Interviewer: How does a binder cover a greasy patch of strand and helix while accommodating the charges around its rim? Our target is a HicB-like antitoxin domain-containing protein from the Microgenomates group.

Target sequence: MKIHHYTAIFQNEPEGGYTVVIPALKGCVTYGETIEKAVLAGREAIESYLGSLAKDDEEIPPDVSFVSTIDVPEISPSVSYA

Starting minibinder, 65 residues: PNIFIEIFKSLPERVLFNIVEILAKTYREQGGKLPSRLQQKLEELIEFAEEEDPEILEFIKEEFA

Predicted complex (target, then binder):
């Protein structure tokens, strides 16, 4: 069975819970009040979105996203970078 | 420029309906409200629909009524 992989970005909401964004799928966003629920909601949203594309015979976008970190030095008010 | 208008214009109609359905499901599950980031997305979609897609606008009104 083929597994489609999509990067998901989870963002804390001030109201609590997490908004889930799928960068490869334009407009695909959802929400869960816990991480576990957000993962489930994300899966359902992706499946529904891909189903809509397939019904219109649209190409399934590949996931070309990745997430990493970039380390930066601590910034001090008494020291300026030039 | 309204870059979200151009994004929504590029999407198939069925996908736009699906996005509304996802937002509406969250709205109902959260007791008639949306988290801030999803509320902003809905507002962007409404702005698009008012200008470009009356059928989506009517669907939004139905789902969020």
């Amino acid at each position: 069975m083929k597994i489609h992989h999509y990067t998901a970005i989870f963002q804390n909401e001030p109201e609590g819970g997490y908004t889930v964004v799928i960068p490869a799928l334009k407009g695909c966003v959802t929400y869960g009040e816990t991480i576990e629920k957000a993962v489930l909601a994300g899966r359902e949203a992706i499946e529904s979105y891909l189903g809509s594309l397939a019904k219109d015979d649209e190409e399934i976008p590949p996931d070309v996203s990745f997430v990493s970190t970039i380390d930066v030095p601590e910034i001090s008010p008494s020291v300026s970078y030039a | 420029p309204n870059i979200f208008i151009e994004i929504f214009k590029s999407l198939p109609e069925r996908v736009l309906f699906n996005i509304v359905e996802i937002l509406a499901k969250t709205y109902r599950e959260q007791g008639g409200k949306l988290p801030s980031r999803l509320q902003q997305k809905l507002e962007e979609l409404i702005e698009f629909a008012e200008e470009e897609d009356p059928e989506i606008l009517e669907f939004i009104k139905e789902e969020f009524a």

Designer: Every structure and binding effect here is computed, not measured. The binder's second and third helices cover target Val29, Thr30, Tyr31 and Tyr49, while binder Arg14, Lys25 and Arg37 form salt bridges with target Asp56, Glu44 and Glu13, respectively. This is our working design until a variant beats it, and all swaps are in the binder.

Interviewer: True or false: Ile19→Arg, Gln30→Phe and Lys41→Arg change binding very little.

Designer: False; predicted binding deteriorates. Binder Ile19 rests against target Gly27 and Tyr49, where arginine might bury a charge. The variant has no reliable modelled placement, though, and any of the swaps could contribute.

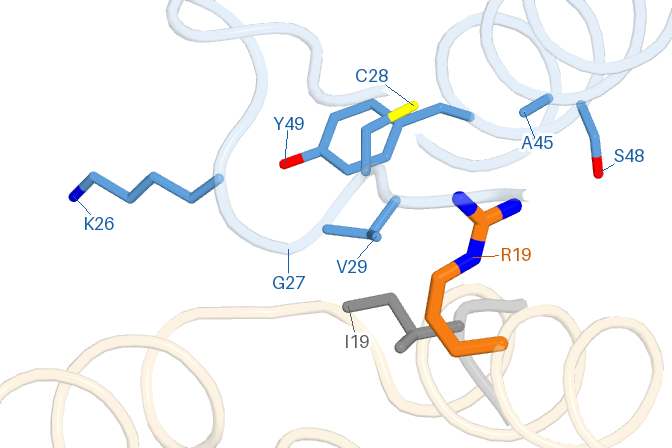
Ile19→Arg near target Gly27 and Tyr49, with the old side chain gray, the new one orange and target residues blue. Here and below, any dashes link polar atoms that lie close in one sampled model; only those that persist from model to model count as bonds in the text.

Interviewer: Do Ile22→Met, Lys25→Asn and Arg37→Ala make a better binder?

Designer: No, a poorer one is predicted. Its position is uncertain, but asparagine and alanine cannot keep the salt bridges to target Glu44 and Glu13. Alanine also lacks arginine's hydrogen-bond donors for target Gln11 and the Asn12 backbone.

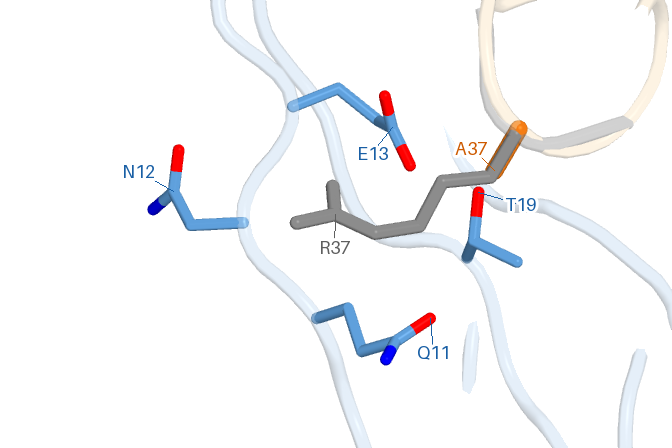
Arg37→Ala beside target Gln11, Asn12 and Glu13.

Interviewer: Is binding preserved, improved or reduced following Arg14→Leu, Ile19→Tyr and Thr26→Asn?

Designer: Reduced, in the prediction. Leucine cannot pair with target Asp56, and tyrosine may be too bulky against target Gly27. Without a dependable structure, these explanations remain inferences.

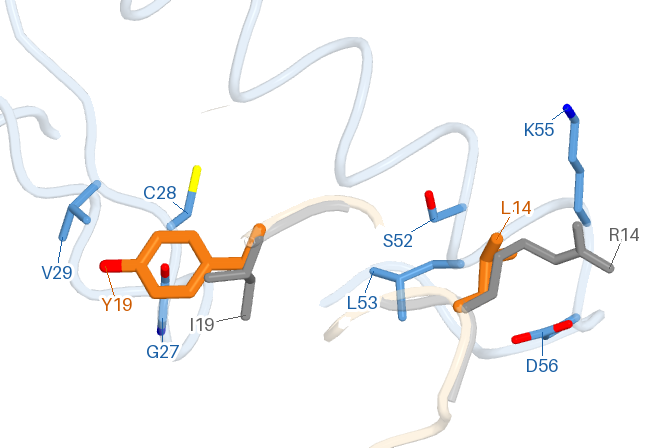
Arg14→Leu and Ile19→Tyr, overlaid on the earlier pose, near target Asp56 and Gly27.

Interviewer: Is the Thr26→Val, Gln30→Val and Lys41→Met variant an improvement or a regression?

Designer: A predicted improvement, and it becomes the working design. Both valines keep their predecessors' contact with target Tyr31, while methionine reaches target Gly27 as well as Val29. A greasier face plausibly suits this patch, even though binder Ser36 and Arg37 lose contacts with target Glu13.

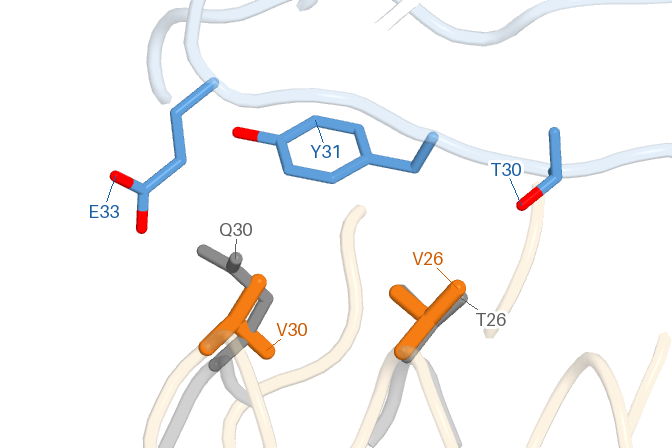
Thr26→Val and Gln30→Val beside target Thr30 and Tyr31.

Interviewer: Assess whether Ile7→Val with Leu11→Glu damages binding.

Designer: It does; predicted binding suffers badly, with no trustworthy pose. Both original residues lean on target Lys26. Glutamate might seem a natural partner for lysine, but the contact probably depends on lysine's hydrocarbon stem.

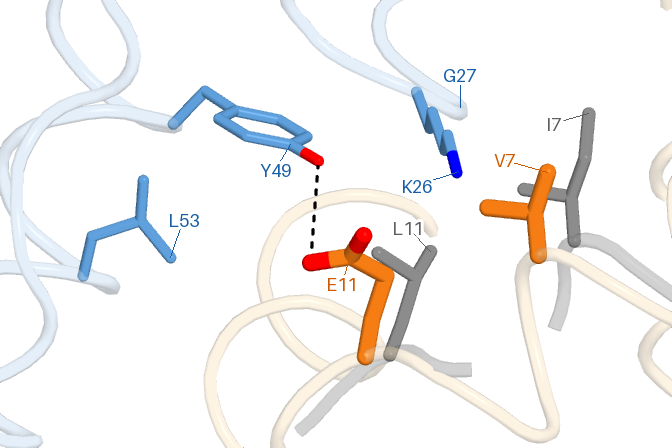
Ile7→Val and Leu11→Glu around target Lys26.

Interviewer: True or false: Leu11→Phe with Leu38→Phe makes little difference.

Designer: False; modelled binding deteriorates sharply. Binder Leu11 meets target Lys26, and binder Leu38 meets target Val29 and Thr30. Rigid rings may not fit those spaces, although the variant's own contacts are unresolved.

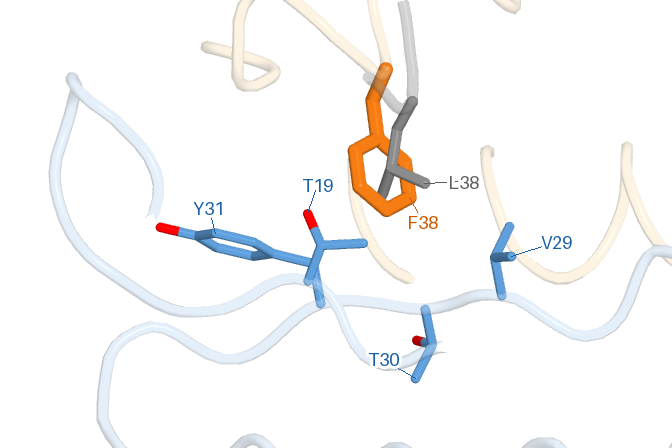
Leu38→Phe near target Val29 and Thr30.

Interviewer: Is the Ile19→Ala, Ile22→Met and Arg37→Glu version a better binder?

Designer: No, it is predicted to be far poorer, and cannot be placed reliably. Alanine could leave a gap over target Gly27, methionine could disturb the fit against target Thr30 and Ala45, and glutamate could repel target Glu13.

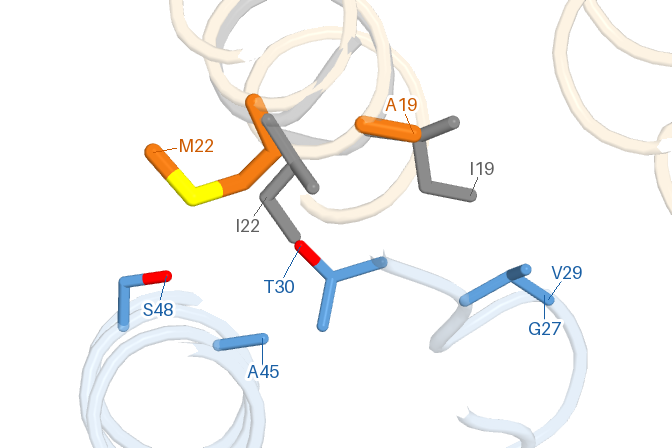
Ile22→Met and Ile19→Ala, overlaid on the earlier pose, near target Gly27, Thr30 and Ala45.

Interviewer: Following Asn18→Gln and Arg37→His, is binding preserved, improved or reduced?

Designer: Greatly reduced, by the computation. Binder Asn18 hydrogen-bonds to target Ser48, and a longer amide may overshoot. Histidine may miss target Thr19, which arginine touches. No clear pose emerges to check either idea.

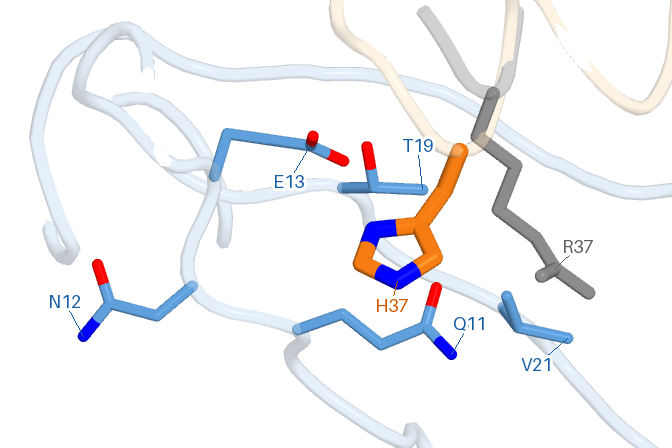
Arg37→His near target Glu13 and Thr19.

Interviewer: Arg14→Met with Pro35→Trp: improvement or regression?

Designer: A large predicted regression, with uncertain geometry. Methionine gives up the charge that pairs with target Asp56. Binder Pro35 nestles against target Glu13 and Tyr31, and tryptophan might crowd them or reshape the binder's loop.

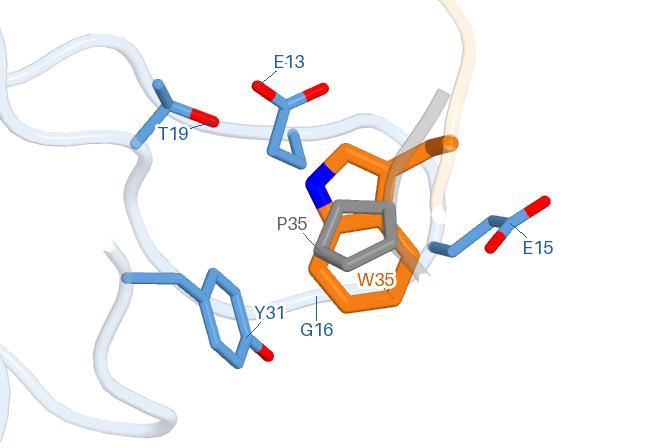
Pro35→Trp beside target Glu13 and Tyr31.

Interviewer: Assess whether Ser10→Arg, Ile19→Met and Lys25→Ser damage binding.

Designer: They do; computed binding falls steeply, leaving no convincing arrangement. Binder Ser10 only grazes target Lys26, where arginine could bring repulsion. Reshaping the contact with target Gly27 and removing the bridge to target Glu44 may also cost.

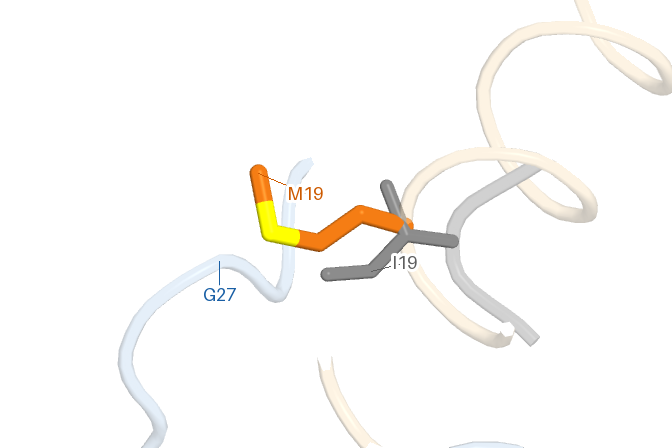
Ile19→Met against target Gly27.

Interviewer: True or false: Arg14→Val, Ile22→Met and Lys25→Asn leave binding much the same.

Designer: False; it is expected to weaken. Valine still touches target Ser52 and Asp56, but the salt bridges to target Asp56 and Glu44 disappear. Binder position 22, in the second helix, shifts from target Thr30 and Ala45 to Cys28 and Val29. The individual costs cannot be separated.

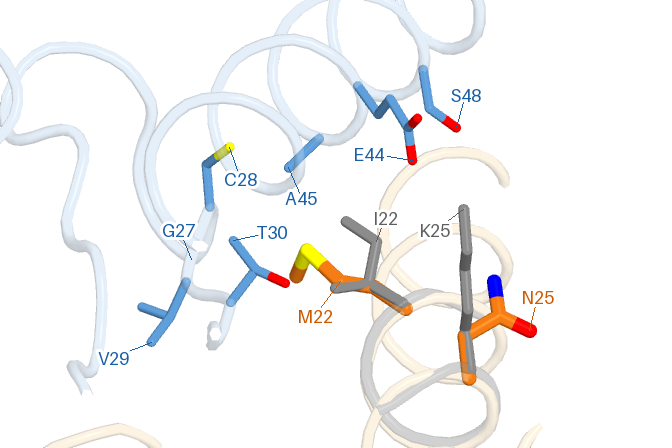
Ile22→Met and Lys25→Asn near target Cys28, Val29 and Glu44.

Interviewer: Does Val30→Gln with Glu63→Gln give a better binder than the working design?

Designer: No, they are predicted to be on par, so neither swap is kept. Either side chain at binder position 30 touches target Tyr31, and position 63 makes no lasting contact. This suggests that valine at 30 is not essential to the earlier gain.

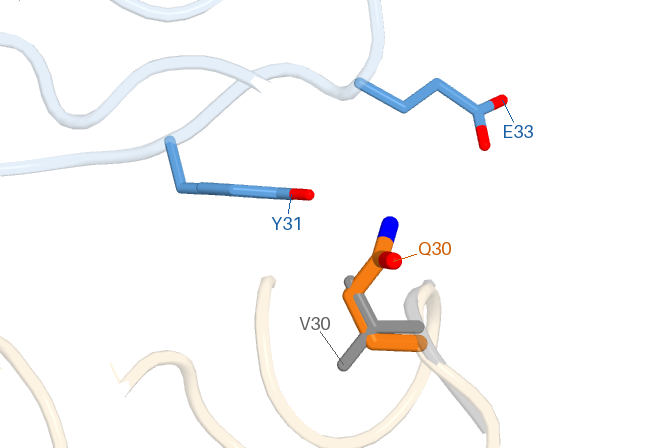
Val30→Gln beside target Tyr31 and Glu33.

Interviewer: Is binding preserved, improved or reduced with Leu23→Phe, Val30→Gln and Arg37→Met?

Designer: Improved, in the model, and all three enter the working design. Phenylalanine reaches target Val29, whereas leucine has no stable contact. Methionine trades arginine's contact with target Thr19 for Val21 and Val29. Fuller coverage of these nonpolar strand residues is the likely benefit, though no swap earns sole credit.

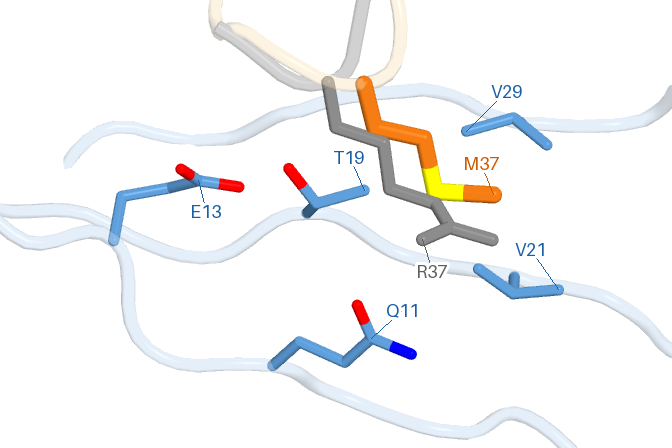
Arg37→Met near target Thr19, Val21 and Val29.

Interviewer: Are Ile7→Pro, Leu11→Ala and Lys25→Met together an improvement or a regression?

Designer: A severe regression is predicted, with no settled pose. Proline may distort the binder's first helix, alanine offers target Lys26 less surface, and methionine has no charge for target Glu44.

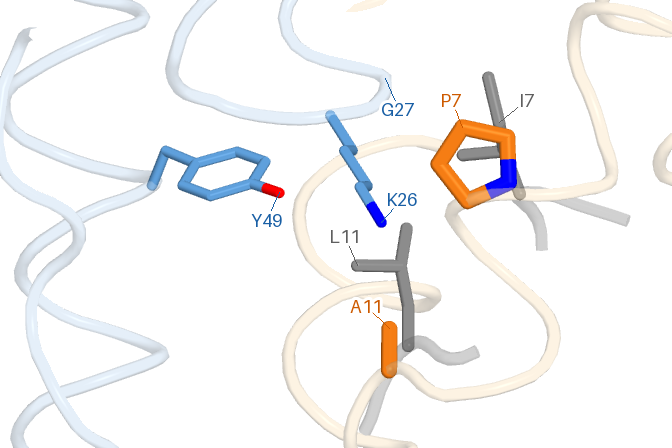
Ile7→Pro and Leu11→Ala, overlaid on the earlier pose, near target Lys26.

Interviewer: Assess whether Arg14→Asn, Met41→Arg and Glu52→Phe damage binding.

Designer: They do; modelled binding suffers. Asparagine touches target Asp56 without a salt bridge, arginine abandons target Gly27 and Val29, and binder position 52 stays out of contact. Binder Met37 moves from target Val21 and Val29 to Gln11. New hydrogen bonds from binder Ser36 to target Glu13 and Glu15 apparently fail to compensate.

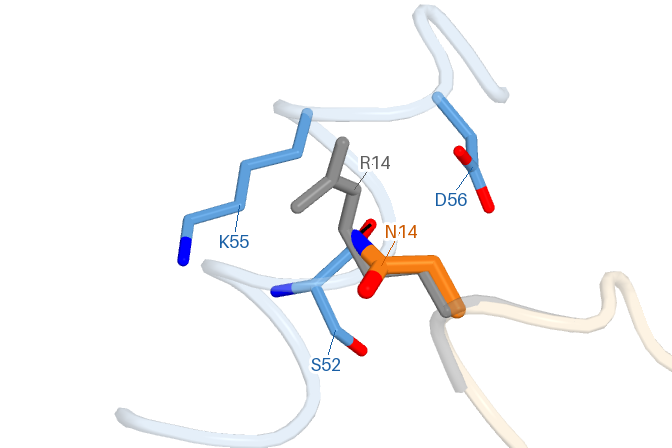
Arg14→Asn beside target Ser52, Lys55 and Asp56.

Interviewer: True or false: Pro1→Ser with Glu29→Arg changes binding very little.

Designer: False; predicted binding improves, and both swaps are kept. Binder position 1 has no steady partner before or after. Neither does binder Glu29, but arginine there joins binder Lys25 in bridging to target Glu44. That probably explains the gain, although the swaps are not tested apart.

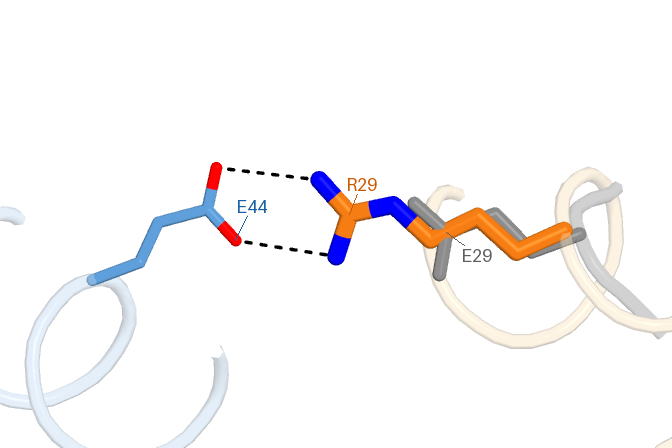
Glu29→Arg beside target Glu44.

Interviewer: Which design comes out best overall?

Designer: This last one, predicted to bind far better than the start, with a confidently modelled interface. It carries Pro1→Ser, Leu23→Phe, Thr26→Val, Glu29→Arg, Arg37→Met and Lys41→Met.

Final sequence: SNIFIEIFKSLPERVLFNIVEIFAKVYRRQGGKLPSMLQQMLEELIEFAEEEDPEILEFIKEEFA

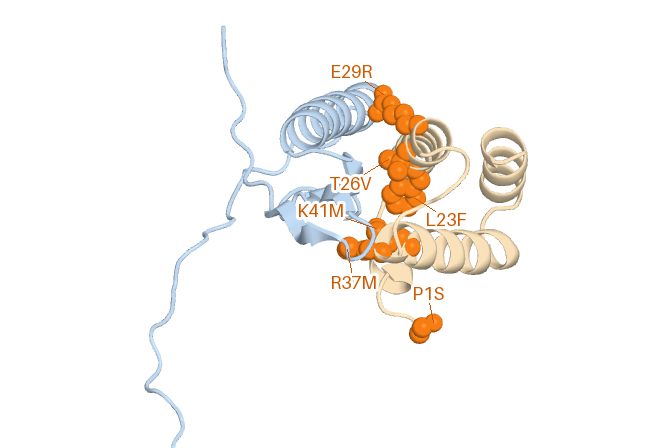
The final complex, with the target pale blue, the binder pale orange and side chains that differ from the start as orange spheres.

Interviewer: So what does this target want from a binder?

Designer: The predictions favor a fitted nonpolar centre. Binder Phe23, Met37, Leu38 and Met41 surround target Val29, binder Ile19 covers target Gly27 and Tyr49, and binder Ile22 and Val26 meet target Thr30. Alongside, binder Ile7 and Leu11 lie against target Lys26, while binder position 30 accepts valine or glutamine.

At the rim, they favor matched polar partners: binder Arg14 for target Asp56, binder Asn18 for target Ser48, and binder Lys25 and Arg29 for target Glu44. They disfavor variants that remove the positive charge at binder position 14 or 25, put arginine at 19 or 41, or reshape the aliphatic residues at 7, 11, 19, 22 and 38. Because the swaps come in groups, the overall pattern is better supported than any single position's rule: cover the nonpolar patch closely, and give the target's helical acids positive partners.